Q: What is the target, and what is the starting design?

A: The target is the N-terminal MaoC-like dehydratase domain-containing protein from Azospirillum, possibly a single domain of it. The binder is an antibody Fv, with its heavy chain (HC) and light chain (LC) each numbered sequentially.

Target: MHLFDTLREGAAFGAQELHLSDALMERWTSLYPDDPPDGRMPAGMIAVASMRAYSSLVVPRPPGNIHGSQRYEMLRRPVVGERLTTRIACAGKELKRDRRWVHFDTETVGEDGTPCFRGRMTILWAA

Starting design: VH: EVQLVESGGGLVQPGGSLRLSCAASGYTFTSYAMNWVRQAPGKGLEWVGMIRPKYGLTRYNQKFKDRFTISVDKSKNTLYLQMNSLRAEDTAVYYCAREGDDDDANVLAYWGQGTLVTVSS VL: DIQMTQSPSSLSASVGDRVTITCRASKTIKNYVAWYQQKPGKAPKLLIYSASTLYSGVPSRFSGSGSGTDFTLTISSLQPEDFATYYCQQTYLTVSTFGQGTKVEIK

Here is the predicted structure of the unmutated complex.
Amino acid sequence: MHLFDTLREGAAFGAQELHLSDALMERWTSLYPDDPPDGRMPAGMIAVASMRAYSSLVVPRPPGNIHGSQRYEMLRRPVVGERLTTRIACAGKELKRDRRWVHFDTETVGEDGTPCFRGRMTILWAA
Amino acid sequence: EVQLVESGGGLVQPGGSLRLSCAASGYTFTSYAMNWVRQAPGKGLEWVGMIRPKYGLTRYNQKFKDRFTISVDKSKNTLYLQMNSLRAEDTAVYYCAREGDDDDANVLAYWGQGTLVTVSS
Amino acid sequence: DIQMTQSPSSLSASVGDRVTITCRASKTIKNYVAWYQQKPGKAPKLLIYSASTLYSGVPSRFSGSGSGTDFTLTISSLQPEDFATYYCQQTYLTVSTFGQGTKVEIK
Repeated sequence: MHLFDTLREGAAFGAQELHLSDALMERWTSLYPDDPPDGRMPAGMIAVASMRAYSSLVVPRPPGNIHGSQRYEMLRRPVVGERLTTRIACAGKELKRDRRWVHFDTETVGEDGTPCFRGRMTILWAA
Repeated sequence: EVQLVESGGGLVQPGGSLRLSCAASGYTFTSYAMNWVRQAPGKGLEWVGMIRPKYGLTRYNQKFKDRFTISVDKSKNTLYLQMNSLRAEDTAVYYCAREGDDDDANVLAYWGQGTLVTVSS
Repeated sequence: DIQMTQSPSSLSASVGDRVTITCRASKTIKNYVAWYQQKPGKAPKLLIYSASTLYSGVPSRFSGSGSGTDFTLTISSLQPEDFATYYCQQTYLTVSTFGQGTKVEIK
């Protein structure tokens, strides 16, 4: 269980692959027709890829966590067909007004290992 | 049934140009990456490049990048390979191939029968 | 820039033999390997993808194994229709590469 007291700045939680397949692009377009791929990773999918890494790698988590914010730095927009790798690590934690805040950094790289985008997510940690 | 039929091969002099075609049927043409692979007589398979027809996105084996161009005509469900500045070592059977479904991307699940290009003076 | 080195270049075998073909990648490619069979005058035919997943319609005597850099195609009991050339392919990168091939001949 990743509790606030046991989380450590710099702790790494592994990596998750995401293939930007034509099938995935087709499914995304049917769900979100206003966010088409246009040959590149859809804008909304950037956030989803980062959230999927958090959800699958930072486990187990206490129930009742609340997502506070998310920010991204775009370096290179991934293209359809690429196989991406997202890594997530604890960037820090803070106790503010009796609320437990945990910060995670994500980095998503392309198949050639070059960075595509980086993210910072901030989560209100229940325990 | 997925079918791929290459055409346009033949005899060409060194320095010449040739455009190969691959007629595709039996599937939604714009939903899958298409590839060119060649095989010189008695030799192994060599990947030439690919295109994603929906977006026009191409990737090439660096060996061919300056001389070969991959394109599509979506209205005809046809893949093309434009070969320029041909050399004797470009003599080969040229196959078109379609990527597989789902998680077997970059895997070449469907192949045409090939078309022979002979570069000779 | 990932090279695939296939061995042996050729082998002779009898019907019923167990045949093993190996393929080595110059860098780790996890399980992203495909195997193809090609008979003279014909296009290649996909046998195995993701190192060990048998493609639809391929006989169960074909199997694949390996991860990282070392991969194996095995034919458990060679049949007359299996005399062909076999190729491995790395499918890890979009810029794909094939091994040089292994010719399986009748002894």

All structures here are modelled, so every binding effect is a prediction rather than a measurement.

Q: How does the antibody sit?

A: In CDR-H2, HC R52 and R59 form salt bridges with target D22 and E111, while HC Y55 rests against target loop residues P37, D38, G39 and V80. HC E99 lies near the similarly charged D22. In CDR-L1, LC K30 pairs with target E17, and LC Y32 hydrogen-bonds to E17 and R83. CDR-L3 meets target R83 and E111.

Q: Does HC Y55→M favour or disfavour binding?

A: It is predicted to disfavour it strongly. The variant has no reliable pose, so its contacts are unknown. Tyrosine covers target P37, D38, G39 and V80, and a flexible methionine probably cannot replace that broad, flat surface.

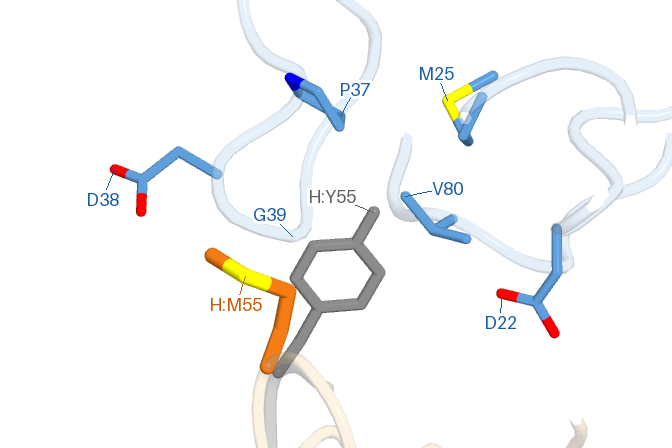
HC Y55→M laid onto the earlier pose near target P37, D38, G39 and V80, with the old side chain gray, the new one orange and target residues blue. In every panel, a dashed line is a polar contact in that particular model; only those that persist from model to model count as bonds in the text.

Q: Does LC K30→T reduce affinity?

A: Yes, predicted affinity falls, and the placement becomes uncertain. Threonine is short and neutral, so the likely cost is lysine's salt bridge to target E17.

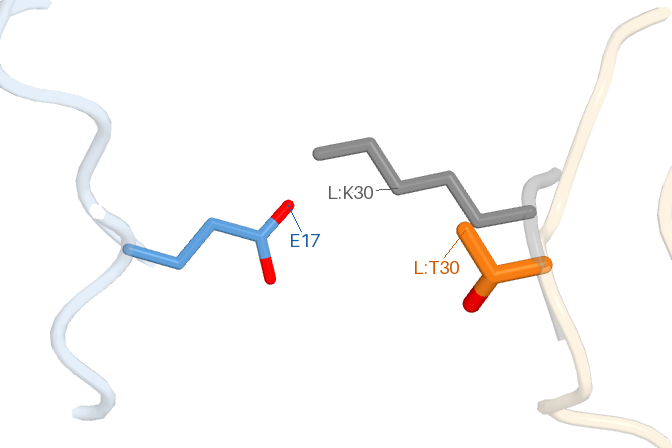
LC K30→T beside target E17.

Q: Is binding better after HC Y32→D?

A: No, it is modelled as worse, with no dependable pose. This CDR-H1 tyrosine only grazes target D22. Aspartate may be repelled there, especially with HC E99 already near D22.

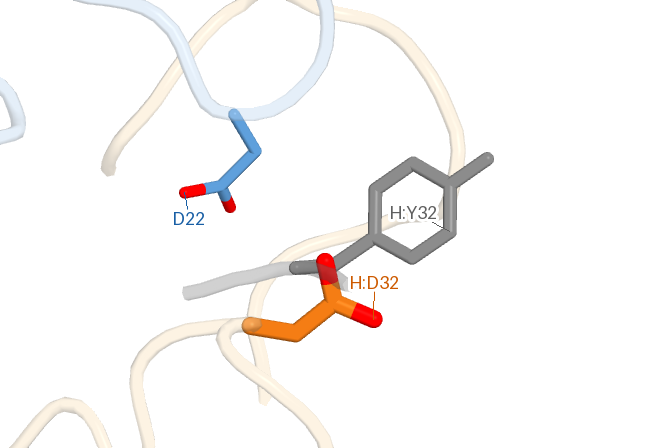
HC Y32→D beside target D22.

Q: Is the LC Y32→N + LC Y92→W variant a stronger binder?

A: No, it is expected to be much weaker, and it does not dock convincingly. In the current lead, LC Y32 hydrogen-bonds to target E17 and R83 and lies against R83, which the backbone of LC Y92 also binds. Either mutation could disturb this patch.

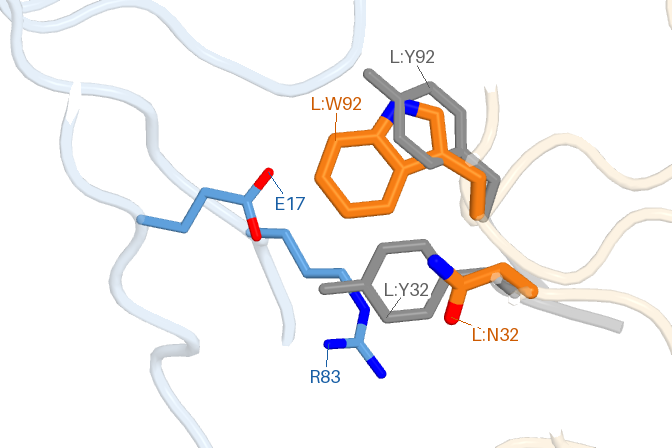
LC Y32→N + LC Y92→W near target E17 and R83.

Q: How does LC Y32→D alter recognition?

A: Predicted recognition worsens sharply, again without a trustworthy pose. Aspartate might attract target R83, but it gives up the ring's packing and would bring negative charge near target E17.

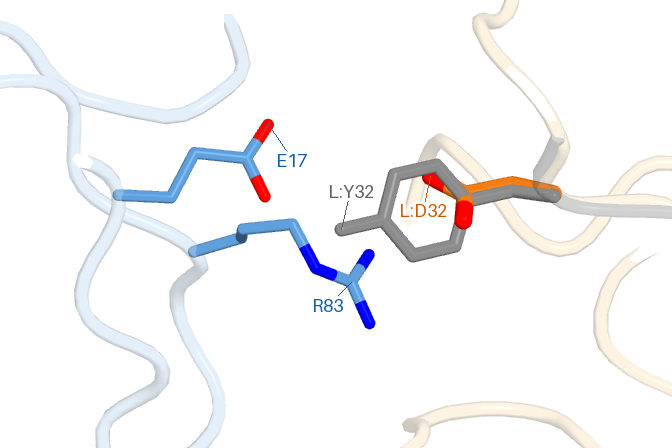
LC Y32→D laid onto the earlier pose near target E17 and R83.

Q: Would LC Y32→L help or hurt?

A: It is predicted to help, and this design becomes the current lead. Leucine loses both hydrogen bonds and only brushes target R83. Elsewhere, HC L57 moves from target G39 to V79 and V80, and HC D103 gains a hydrogen bond to the backbone of target A23. Perhaps nonpolar bulk at LC 32 supports the interface as short polar residues cannot, with leucine letting it settle more favourably.

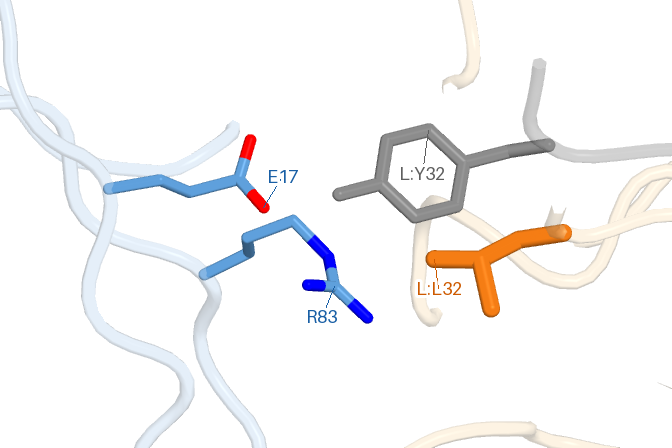
LC Y32→L near target E17 and R83.

Q: What does LC T53→N + LC L93→I do for binding?

A: The pair favours binding in the model, and both are kept. LC 53, in CDR-L2, has no stable target contact with either residue, and LC I93 leans on target E111 as leucine did. The contacts do not explain the gain or show which mutation matters.

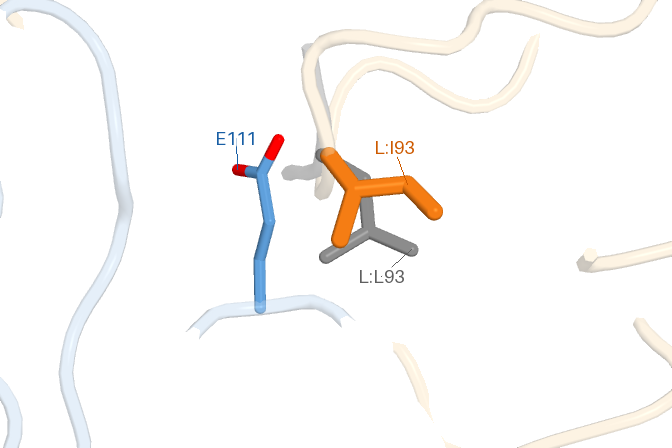
LC L93→I beside target E111.

Q: Does HC A105→S reduce affinity?

A: No, it raises computed affinity and joins the current lead. Neither residue holds on to the target, but neighbouring HC D104 gains a salt bridge with target R83. Serine may act indirectly, by adjusting the shape of CDR-H3.

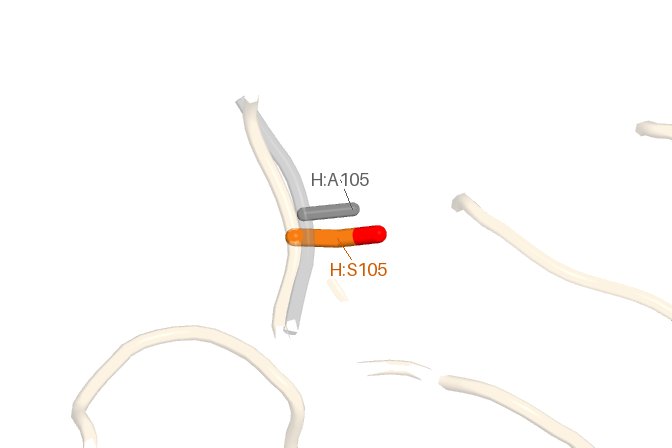
HC A105→S, with no target residue close enough to be drawn.

Q: Is binding better after HC R52→H + LC Y92→R?

A: No, the prediction is far worse. At HC 52, the salt bridge to target D22 gives way to a hydrogen bond and packing, and contact with V80 disappears. In the current lead, LC Y92 hydrogen-bonds to target E17 and lies against E17 and R83. Arginine keeps the backbone bond to R83 and forms a salt bridge with E17, but loses that packing. New contacts elsewhere, including HC D103 with target H19, apparently cannot compensate, and either mutation could be responsible.

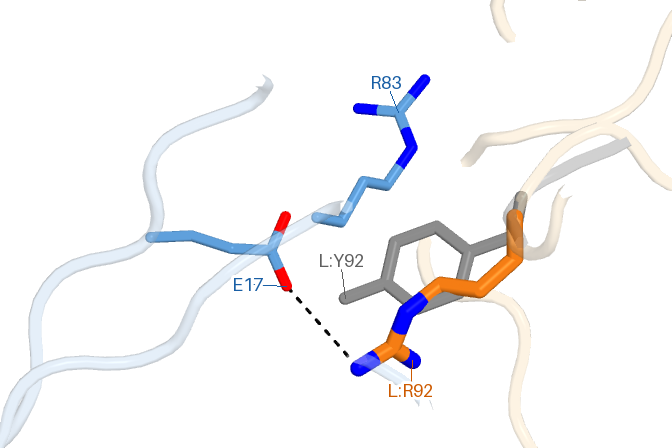
LC Y92→R near target E17 and R83.

Q: Is the HC G56→I + LC V95→L variant a stronger binder?

A: Yes, it is predicted to be stronger, and both carry forward. HC 56 makes no lasting target contact before or after, LC 95 loses its faint touch on target E111, and LC T94 loses a hydrogen bond to the backbone of target G81. None of this accounts for the gain, and neither mutation can be credited alone.

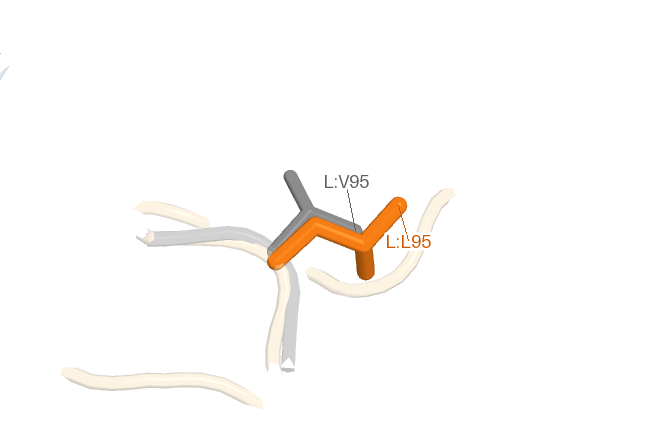
LC V95→L, with no target residue close enough to be drawn.

Q: How does LC Y92→Q alter recognition?

A: Modelled recognition worsens greatly. Glutamine only skims target E17, R83 and E111, losing tyrosine's hydrogen bonds and packing. LC L32 now rests on R83, and LC K30 escapes that residue's like charge, but neither seems to make up for the ring.

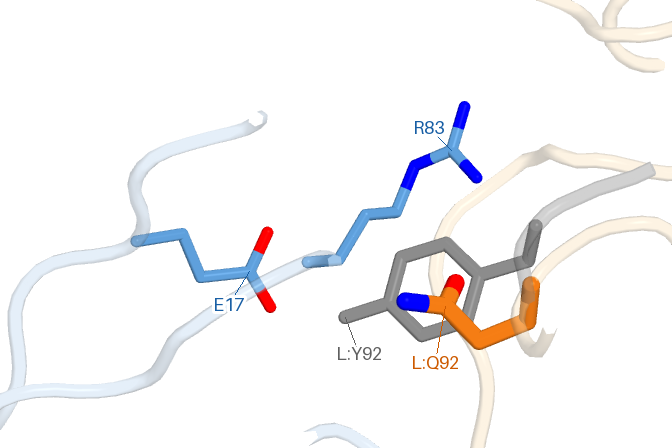
LC Y92→Q near target E17 and R83.

Q: Would HC R59→Y help or hurt?

A: It is expected to hurt. Tyrosine lies against target V79 and hydrogen-bonds to the backbone of V80, but the salt bridge with E111 is gone. The charge pair appears to be worth more.

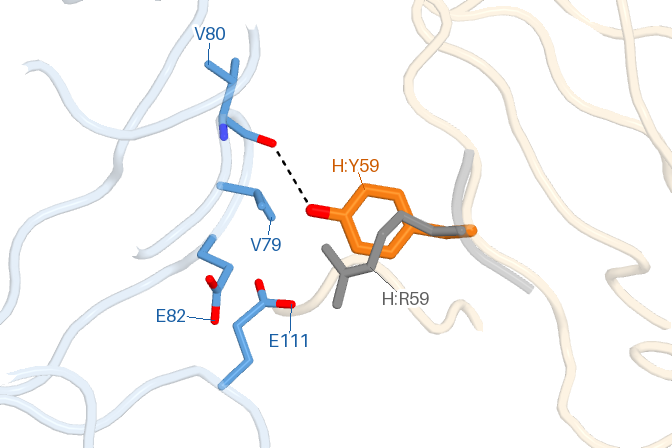
HC R59→Y near target V79, V80 and E111.

Q: Is HC Y55→A + HC E99→Y favourable for binding?

A: It is predicted to be strongly unfavourable, and no clear pose emerges. HC Y99 removes a negative charge near target D22, while HC A55 strips away the ring covering P37, D38, G39 and V80. The methionine result makes that ring a plausible cause, but the effect of HC Y99 alone is unknown.

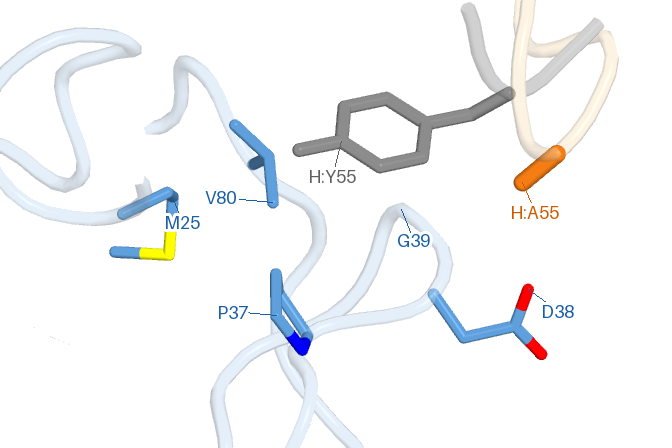
HC Y55→A near target P37, D38, G39 and V80.

Q: Does LC T94→L reduce affinity?

A: Yes, predicted affinity drops steeply. Leucine keeps the backbone hydrogen bond to target E111 and nestles against G81 and E111, but loses threonine's side-chain hydrogen bond. This spot seems to need the small hydroxyl-bearing residue more than extra packing.

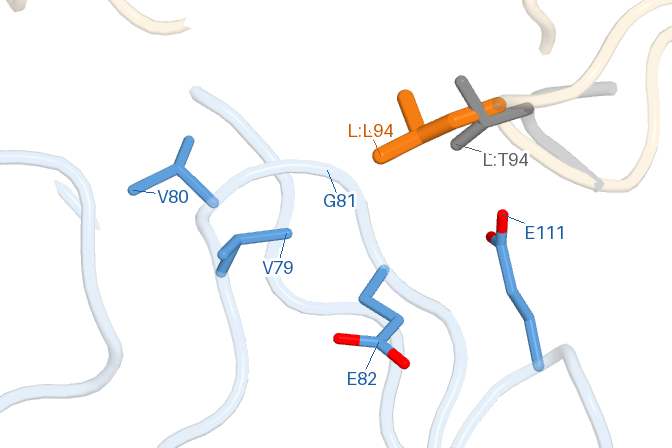
LC T94→L near target G81 and E111.

Q: Which design is best overall?

A: The one with HC G56→I + HC A105→S + LC Y32→L + LC T53→N + LC L93→I + LC V95→L. It is predicted to bind far better than the start, with a confidently modelled interface.

Final design: VH: EVQLVESGGGLVQPGGSLRLSCAASGYTFTSYAMNWVRQAPGKGLEWVGMIRPKYILTRYNQKFKDRFTISVDKSKNTLYLQMNSLRAEDTAVYYCAREGDDDDSNVLAYWGQGTLVTVSS VL: DIQMTQSPSSLSASVGDRVTITCRASKTIKNLVAWYQQKPGKAPKLLIYSASNLYSGVPSRFSGSGSGTDFTLTISSLQPEDFATYYCQQTYITLSTFGQGTKVEIK

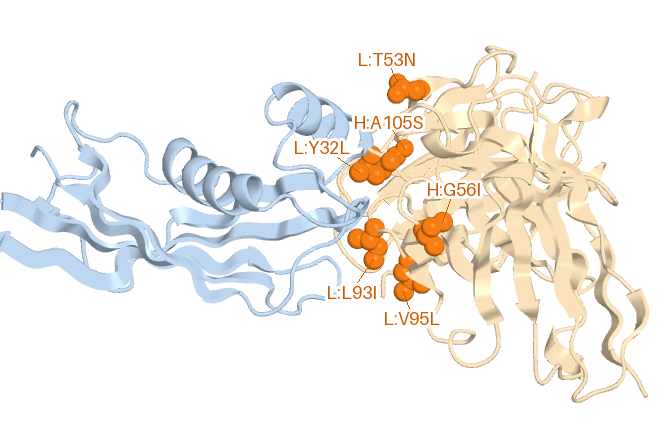
The final complex, with the target pale blue, the binder pale orange and side chains that differ from the start as orange spheres.

Q: What does this target want from a binder?

A: The predictions favour positive residues facing its acidic ones: LC K30 at E17, HC R59 at E111 and, less directly tested, HC R52 at D22. They favour tyrosine at HC 55 over the target's P37 to G39 loop and V80, tyrosine at LC 92 against E17 and R83, and threonine at LC 94 bonding to E111.

Around that core, leucine suits LC 32 and serine suits HC 105. In the best model, HC L57 covers target V79 and V80, HC D103 binds S21 and A23, and HC D104 binds H19 and R83.

The predictions argue against aspartate at position 32 of either chain, replacing the rings at HC 55 or LC 92, and trading the polar bonds to target E111 for packing.